Engineer: The target is competence protein ComK from Gracilibacillus: MTKMQKNKPYRITANTLAILPKFDIEYASTIIEMSDQLVRKEKPIDIIKENCLHYGASYEGRRASIIYHLDFQQKTPIPISPEQEIYSFPSKSPAAEDCSWLFVHGITEIKEERGLTAVYLVNGEKLVTGISVHILREQWRRAGVCQLMLRLDSF

The starting nanobody, numbered sequentially along its chain, is: QVQLVESGGGLVQAGGSLTLSCVASGRTSSIYFMGWFRQAPGKEREFVAAIFTEEGVTNYADSVKGRFTISRDDAKNTVYLQMNSLKPEETAVYYCAAQNTPRDPEKPKNYDYWGQGTQVTVSS

Modelled complex:
């Protein structure tokens, strides 16, 4: 059973593994954490945007910075908190209702299974999507490049 | 919300064929996977087949591969399960289910909407 957390924004942490769209009248997101999962009324992109502000800069500013430095113009990876090693990427266009947000630290493997793509999370959960393995592995790789860039830039 | 109604169950002799239908109504544009599960008396509900609604990619339990086919008619919001070469051990209540989150389609816990079930009985 999933938990409902009311009256304050969801806080992305190192325990956050994925933020998935939920097509429901009341809830818009399912959040998978290391040991738990919960549902939220906010859309996945709105959770990302609020957490960008919480950690010190707008979503739009973070996106523009990554585009400026790395030219990742489509499905741009978003560093949520470099200090905590929290880097996210969208599964498809962030404008799409069915866009998921995944985290570099949360993934152990992305592979093809039974004609679909499986994303294995560090807690043993599996996500399944029609987005190709090639596309999702590329998004994961690009988020890793953002992580590397921000580590090196600290010198 | 989504409502699911199964039909097409019944009595069939071993080796025979049957087609199940599942009509979805309500907020059907929000469905990510539609699937079939079955439950024999005294047993856990088990995965049979699923179809990814956007691209039509199908997934089958190993025990039914090559004999069962899942398909979808988008215009009618209907999913079909064609069952061929039926075995007596496939006697069960068959349930249609729909998932509105992109999670493992083989896990019943990941499905948000369920039909009432339709009985399939395979006699020897």
């Amino acid at each position: 059973m999933t938990k409902m957390q009311k009256n304050k924004p969801y806080r992305i942490t190192a325990n956050t593994l994925a933020i998935l769209p939920k097509f429901d009248i009341e809830y818009a997101s399912t959040i998978i954490e290391m040991s738990d999962q919960l549902v939220r009324k906010e859309k996945p992109i709105d959770i990302i945007k609020e957490n960008c502000l919480h950690y010190g800069a707008s979503y739009e500013g973070r996106r523009a910075s990554i585009i400026y430095h790395l030219d990742f113009q489509q499905k741009t990876p978003i560093p949520i908190s470099p200090e905590q090693e929290i880097y996210s990427f969208p599964s498809k266009s962030p404008a799409a209702e069915d866009c998921s947000w995944l985290f570099v630290h949360g993934i152990t493997e992305i592979k093809e299974e039974r004609g679909l793509t499986a994303v294995y999370l560090v807690n043993g959960e599996k996500l399944v999507t029609g987005i190709s393995v090639h596309i999702l592995r590329e998004q994961w790789r690009r988020a890793g490049v953002c992580q590397l860039m921000l580590r090196l830039d600290s010198f | 919300q989504v409502q699911l109604v199964e039909s097409g169950g019944g009595l069939v002799q071993a080796g025979g064929s049957l087609t199940l239908s599942c009509v979805a109504s309500g907020r059907t544009s929000s469905i990510y996977f539609m699937g079939w599960f079955r439950q024999a008396p005294g047993k856990e509900r088990e995965f049979v087949a699923a179809i990814f609604t956007e691209e039509g990619v199908t997934n089958y339990a190993d025990s039914v591969k090559g004999r069962f086919t899942i398909s979808r008619d988008d215009a009618k919001n209907t999913v079909y399960l064609q069952m061929n070469s039926l075995k007596p051990e496939e006697t069960a209540v068959y349930y249609c289910a729909a998932q509105n989150t992109p999670r493992d389609p083989e896990k019943p816990k990941n499905y948000d909407y369920w039909g009432q079930g339709t009985q399939v009985t395979v006699s020897s």

Analyst: All structures and binding outcomes here are computed predictions, not experimental measurements.

Engineer: The first round is R103→G, in the binder's CDR3. How does it fare?

Analyst: The calculation strongly disfavors it, so the starting design stays as the reference. Binder R103 lies against target L20, hydrogen-bonds to Q37 and forms a salt bridge with E125. With glycine, no reliable bound arrangement is predicted. Removing the side chain takes away packing and loosens the backbone, and either could be responsible.

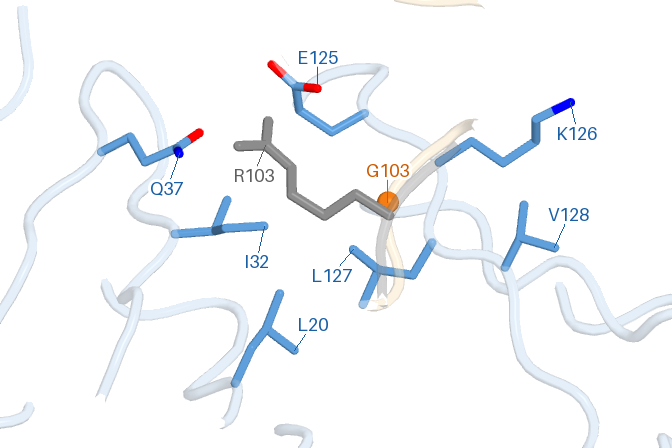
Binder R103→G near target L20, Q37 and E125, with the old side chain in gray, the new residue in orange and target residues in blue. The close-ups each come from a single predicted structure, whose polar contacts are dashed; some don't hold up in repeat predictions, and the text doesn't count them.

Engineer: What about P102→T, next door?

Analyst: It is disfavored. Binder P102 rests on target L20 and makes a backbone-to-backbone hydrogen bond with target V128. Threonine keeps that bond but loses the L20 contact. Proline's ring also restricts the backbone, which may hold CDR3 in a shape that suits these target strands.

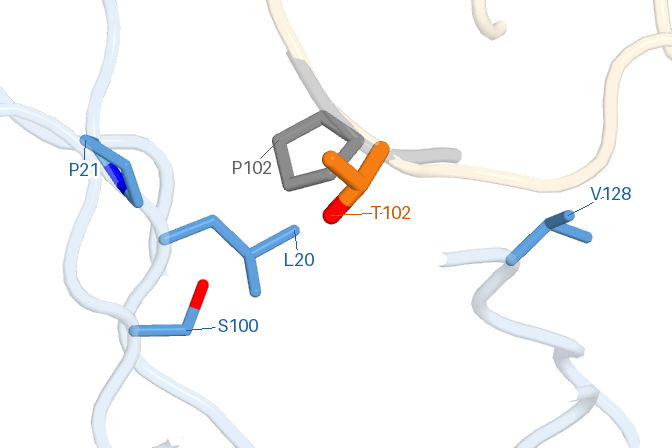
Binder P102→T beside target L20, P21 and V128.

Engineer: And E54→T, in CDR2?

Analyst: The calculation is essentially indifferent, and the reference keeps E54. This binder glutamate sits near target D98, another negative charge, whereas threonine makes no lasting contact with the target. Removing a repulsion might be expected to help, but this one may be too weak to matter.

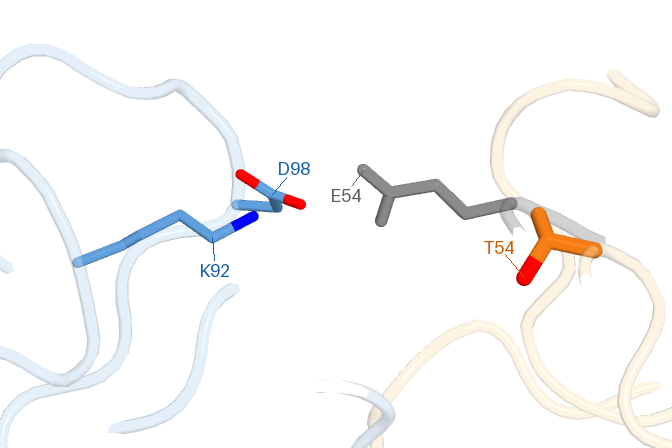
Binder E54→T with target K92 and D98.

Engineer: Back in CDR3, what does D104→N do?

Analyst: It is heavily disfavored. Binder D104 lies against target K126 and forms a salt bridge with it, and with asparagine the complex is no longer predicted with confidence. Since asparagine is nearly the same size but neutral, the negative charge is probably what counts.

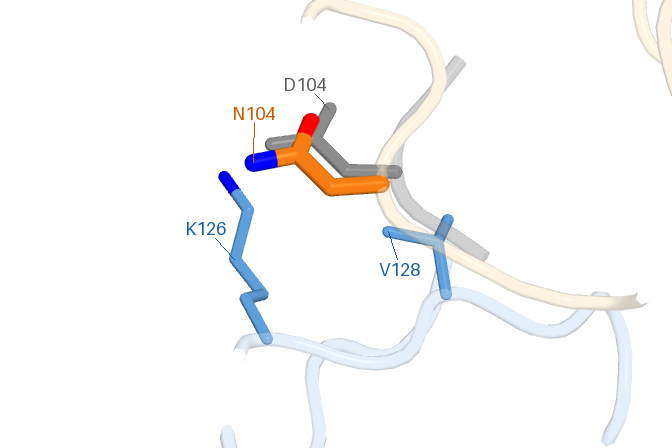
Binder D104→N beside target K126 and V128.

Engineer: What if that position takes an aromatic ring, D104→F?

Analyst: That is strongly disfavored too. There is no dependable placement of the binder from which to read new contacts. Phenylalanine could in principle lie along the hydrocarbon part of target K126, but it cannot form aspartate's salt bridge, which again points to charge.

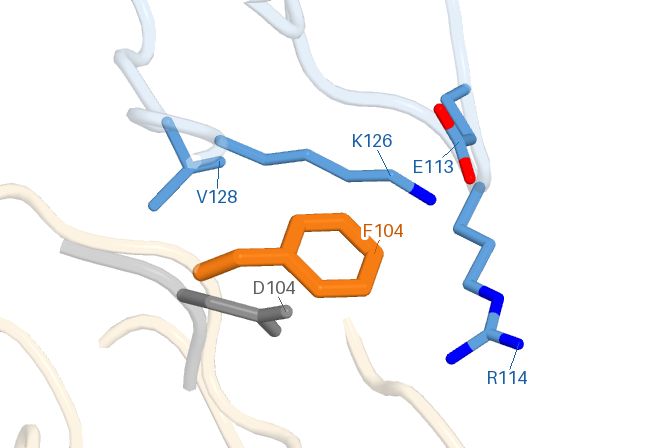
Binder D104→F among target R114, K126 and V128.

Engineer: Suppose D104→F comes together with E55→H in CDR2.

Analyst: The pair is disfavored by a wide margin, and the reference is still the starting design. Binder E55 only grazes target G130, while D104 pairs with target K126. With both replaced, the binder's placement is uncertain. D104→F does as much alone, so this round says little about histidine.

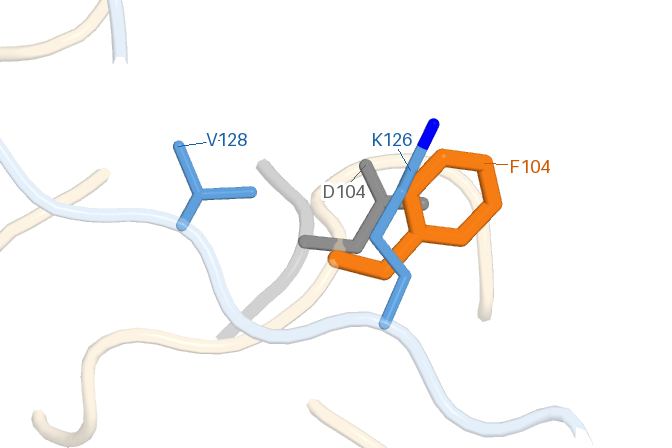
Binder D104→F, from the paired substitution, with target K126 and V128.

Engineer: How does E55→L do by itself?

Analyst: The calculation favors it, and it becomes the new reference. Where glutamate brushes target G130, leucine brushes both G130 and L116. A nonpolar side chain plausibly suits this uncharged patch better than a carboxylate, though such light contacts explain the gain only in part.

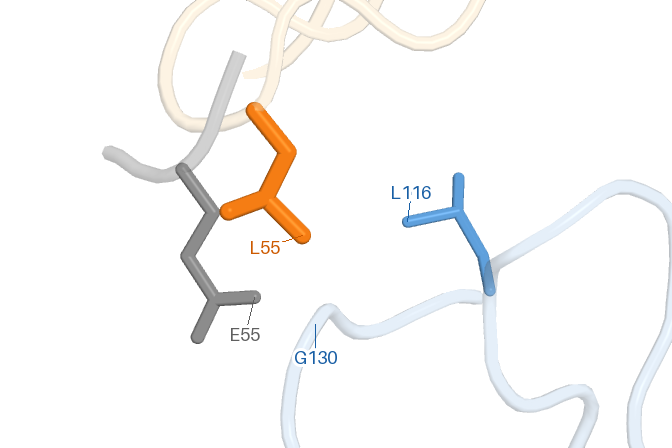
Binder E55→L near target L116 and G130.

Engineer: Staying in CDR2, what comes of V57→F with N59→I?

Analyst: Together they are disfavored, and neither is kept. Binder V57 sits against target L116, and phenylalanine reaches G115 as well. Binder N59 both touches target R114 and hydrogen-bonds to it, while isoleucine keeps only the touch. Losing a polar partner for the arginine may be the cost, but the larger ring could also be at fault.

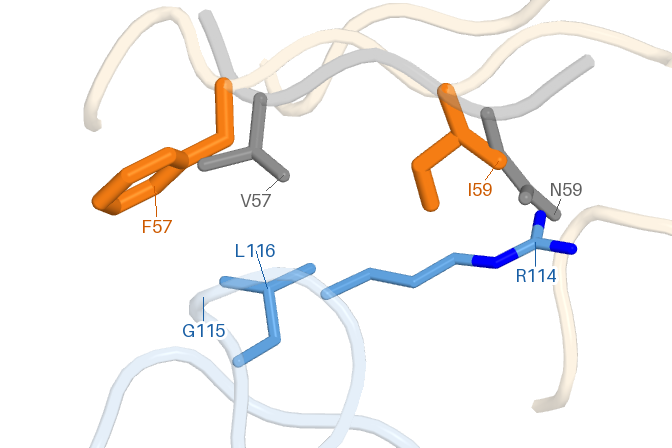
Binder V57→F and N59→I with target R114, G115 and L116.

Engineer: What about N100→M in CDR3?

Analyst: It comes out about level, so the reference retains N100. The asparagine hydrogen-bonds to the backbone of target F23, whereas methionine only skims target P21 and F23. Either that bond contributes little, or the light nonpolar contact makes up for it.

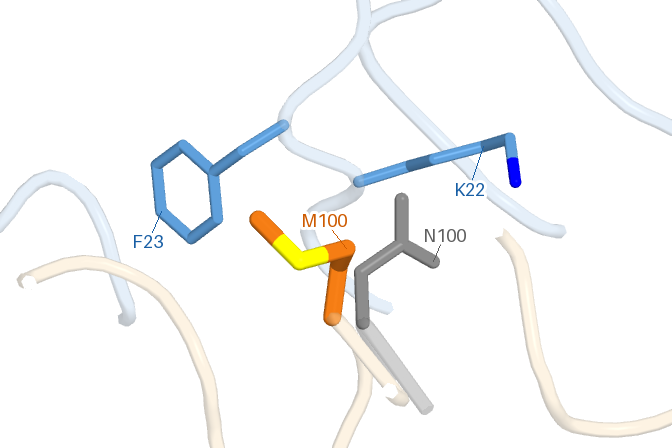
Binder N100→M beside target K22 and F23.

Engineer: And R103→L, in the same loop?

Analyst: This substitution is favored, and it joins L55 in the reference. Going into this round, binder R103 contacts target L20 and hydrogen-bonds to Q37, though its earlier salt bridge with E125 is absent. Leucine gives up the hydrogen bond and stays against L20. Nearby, binder T101 shifts from target K22 onto L20 and T30. Set beside the glycine result, this suggests that position 103 needs a side chain to cover L20 and can do without a charge.

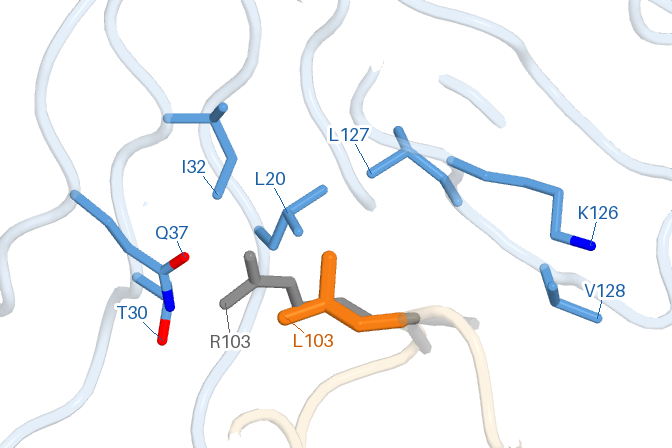
Binder R103→L among target L20, T30, I32 and Q37.

Engineer: Next come R27→K in CDR1 and P102→V in CDR3. What is the result?

Analyst: The calculation strongly disfavors the combination. Binder R27 lightly touches target F23, D24 and I25, and lysine holds none of those contacts. Valine preserves proline's contact with target L20 and its backbone bond to V128. Elsewhere, binder P105 settles against target V128, but binder T101 leaves L20 and T30. CDR3 may rearrange without the proline ring, in keeping with P102→T, although the two substitutions cannot be separated here.

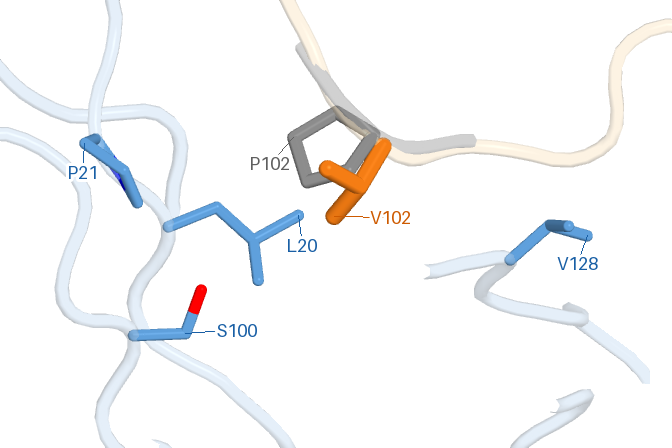
Binder P102→V with target L20, P21 and V128.

Engineer: What does M34→V do in CDR1?

Analyst: It is neither favored nor disfavored, and M34 stays. Neither side chain has a persistent contact with the target, as expected for a position that usually points into the nanobody's core. A hydrogen bond appears between binder Y113 and target D24, with no evident net benefit.

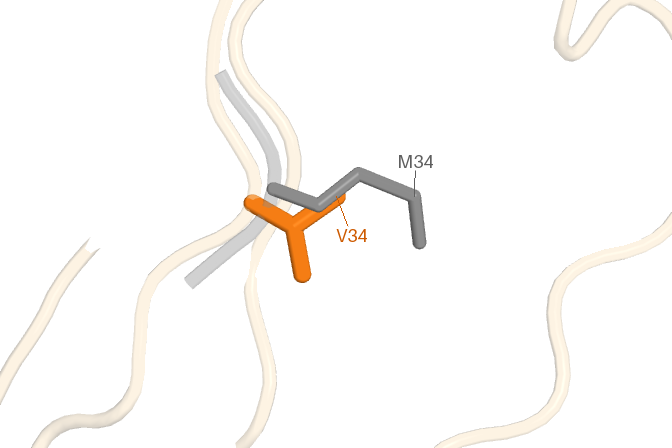
Binder M34→V, with no target residue near enough to be drawn.

Engineer: How about R27→K with Y32→R, both in CDR1?

Analyst: That pair is disfavored, leaving the reference as it is. Of binder R27's light contacts with target F23, D24 and I25, lysine retains only I25. Arginine at 32 lies against target F23, as tyrosine does. Binder P102 gains contact with target V128, but binder F52 loses G130, T101 loses T30, and N100 loses a hydrogen bond to K22. An aromatic ring may be the better partner for F23. However, R27→K appears in two disfavored pairs and never alone, so it could share the blame.

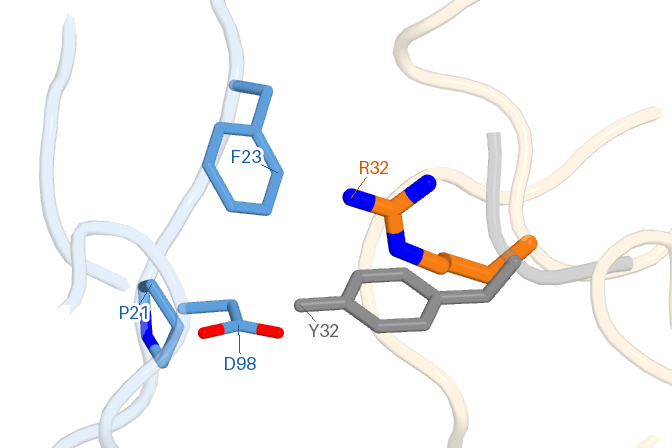
Binder Y32→R near target P21, F23 and D98.

Engineer: What happens with F52→Y in CDR2 and P105→Y in CDR3?

Analyst: The calculation favors them, and both enter the reference. Binder Y52 keeps phenylalanine's contacts with target L116 and G130, and adds a hydrogen bond to the G130 backbone, which its hydroxyl makes possible. Binder Y105 rests against target V128, which proline only grazes. Binder V57 also gains contact with target G115, while hydrogen bonds form from binder N59 to the backbone of target R114 and from binder Y113 to target D24. Either tyrosine could help, and this round cannot divide the credit.

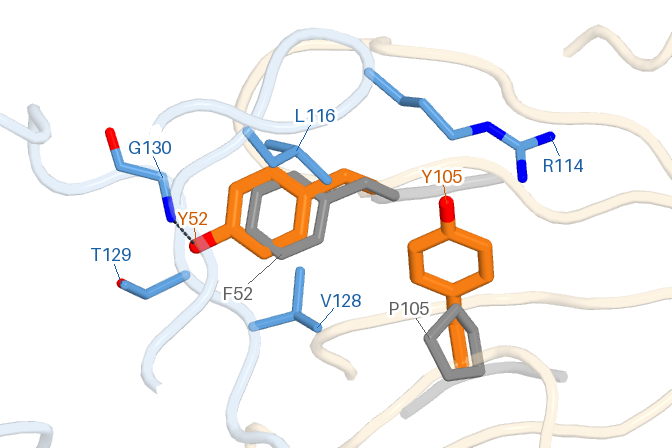
Binder F52→Y and P105→Y with target R114, L116, V128 and G130.

Engineer: And Y105→L from there?

Analyst: It is sharply disfavored, so tyrosine stays. Leucine makes only glancing contact with target L116 and V128, where the ring sits firmly on V128. Hydrogen bonds also disappear between binder Q1 and target D24, binder N59 and the target R114 backbone, and binder N100 and target K22. Being hydrophobic is apparently not enough here, and the broad ring may help seat the whole binder.

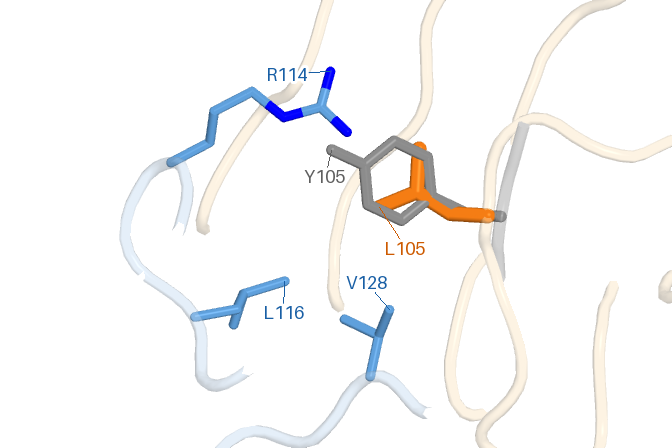
Binder Y105→L beside target R114, L116 and V128.

Engineer: Which design is best overall?

Analyst: It is the one carrying F52→Y, E55→L, R103→L and P105→Y. The calculation strongly favors it over the start, and its interface is predicted with confidence.

Its sequence is: QVQLVESGGGLVQAGGSLTLSCVASGRTSSIYFMGWFRQAPGKEREFVAAIYTELGVTNYADSVKGRFTISRDDAKNTVYLQMNSLKPEETAVYYCAAQNTPLDYEKPKNYDYWGQGTQVTVSS

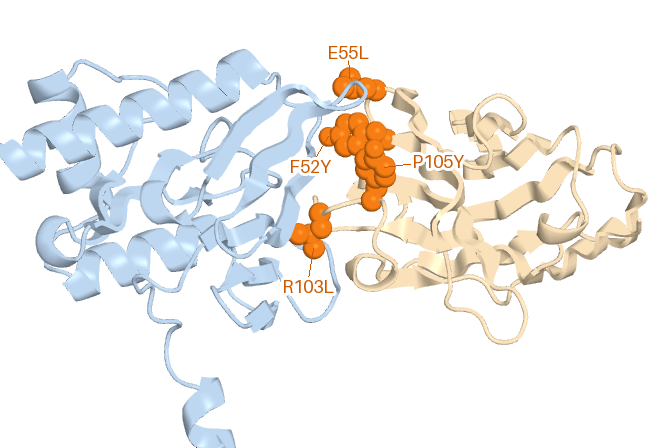
The whole final complex, with the target in pale blue, the binder in pale orange and the side chains that differ from the start as orange spheres.

Engineer: So what does this target want from a binder?

Analyst: The predictions favor a CDR3 that lies along the target strand containing K126 and V128, with backbone hydrogen bonds from binder positions 102 and 104. In that loop they prefer proline at 102, leucine at 103 against target L20, a negatively charged aspartate at 104 for target K126, and an aromatic tyrosine at 105 over target V128.

In CDR2, they favor largely nonpolar side chains around target L116 and G130: leucine at binder 55, valine at 57 and tyrosine at 52, with polar N59 beside target R114. The evidence for 52, 57 and 59 comes only from paired substitutions, as does that for keeping binder R27 and Y32. Binder E106, K109 and D112 form modelled salt bridges with target R114, E125 and K22 respectively, though no round tests them.

For predicted binding, the changes to avoid are removing the charge at binder 104, stripping 103 to glycine, replacing the proline at 102 and trading the ring at 105 for leucine. The substitutions tried at binder 34, 54 and 100 make little difference, so those positions may leave some freedom.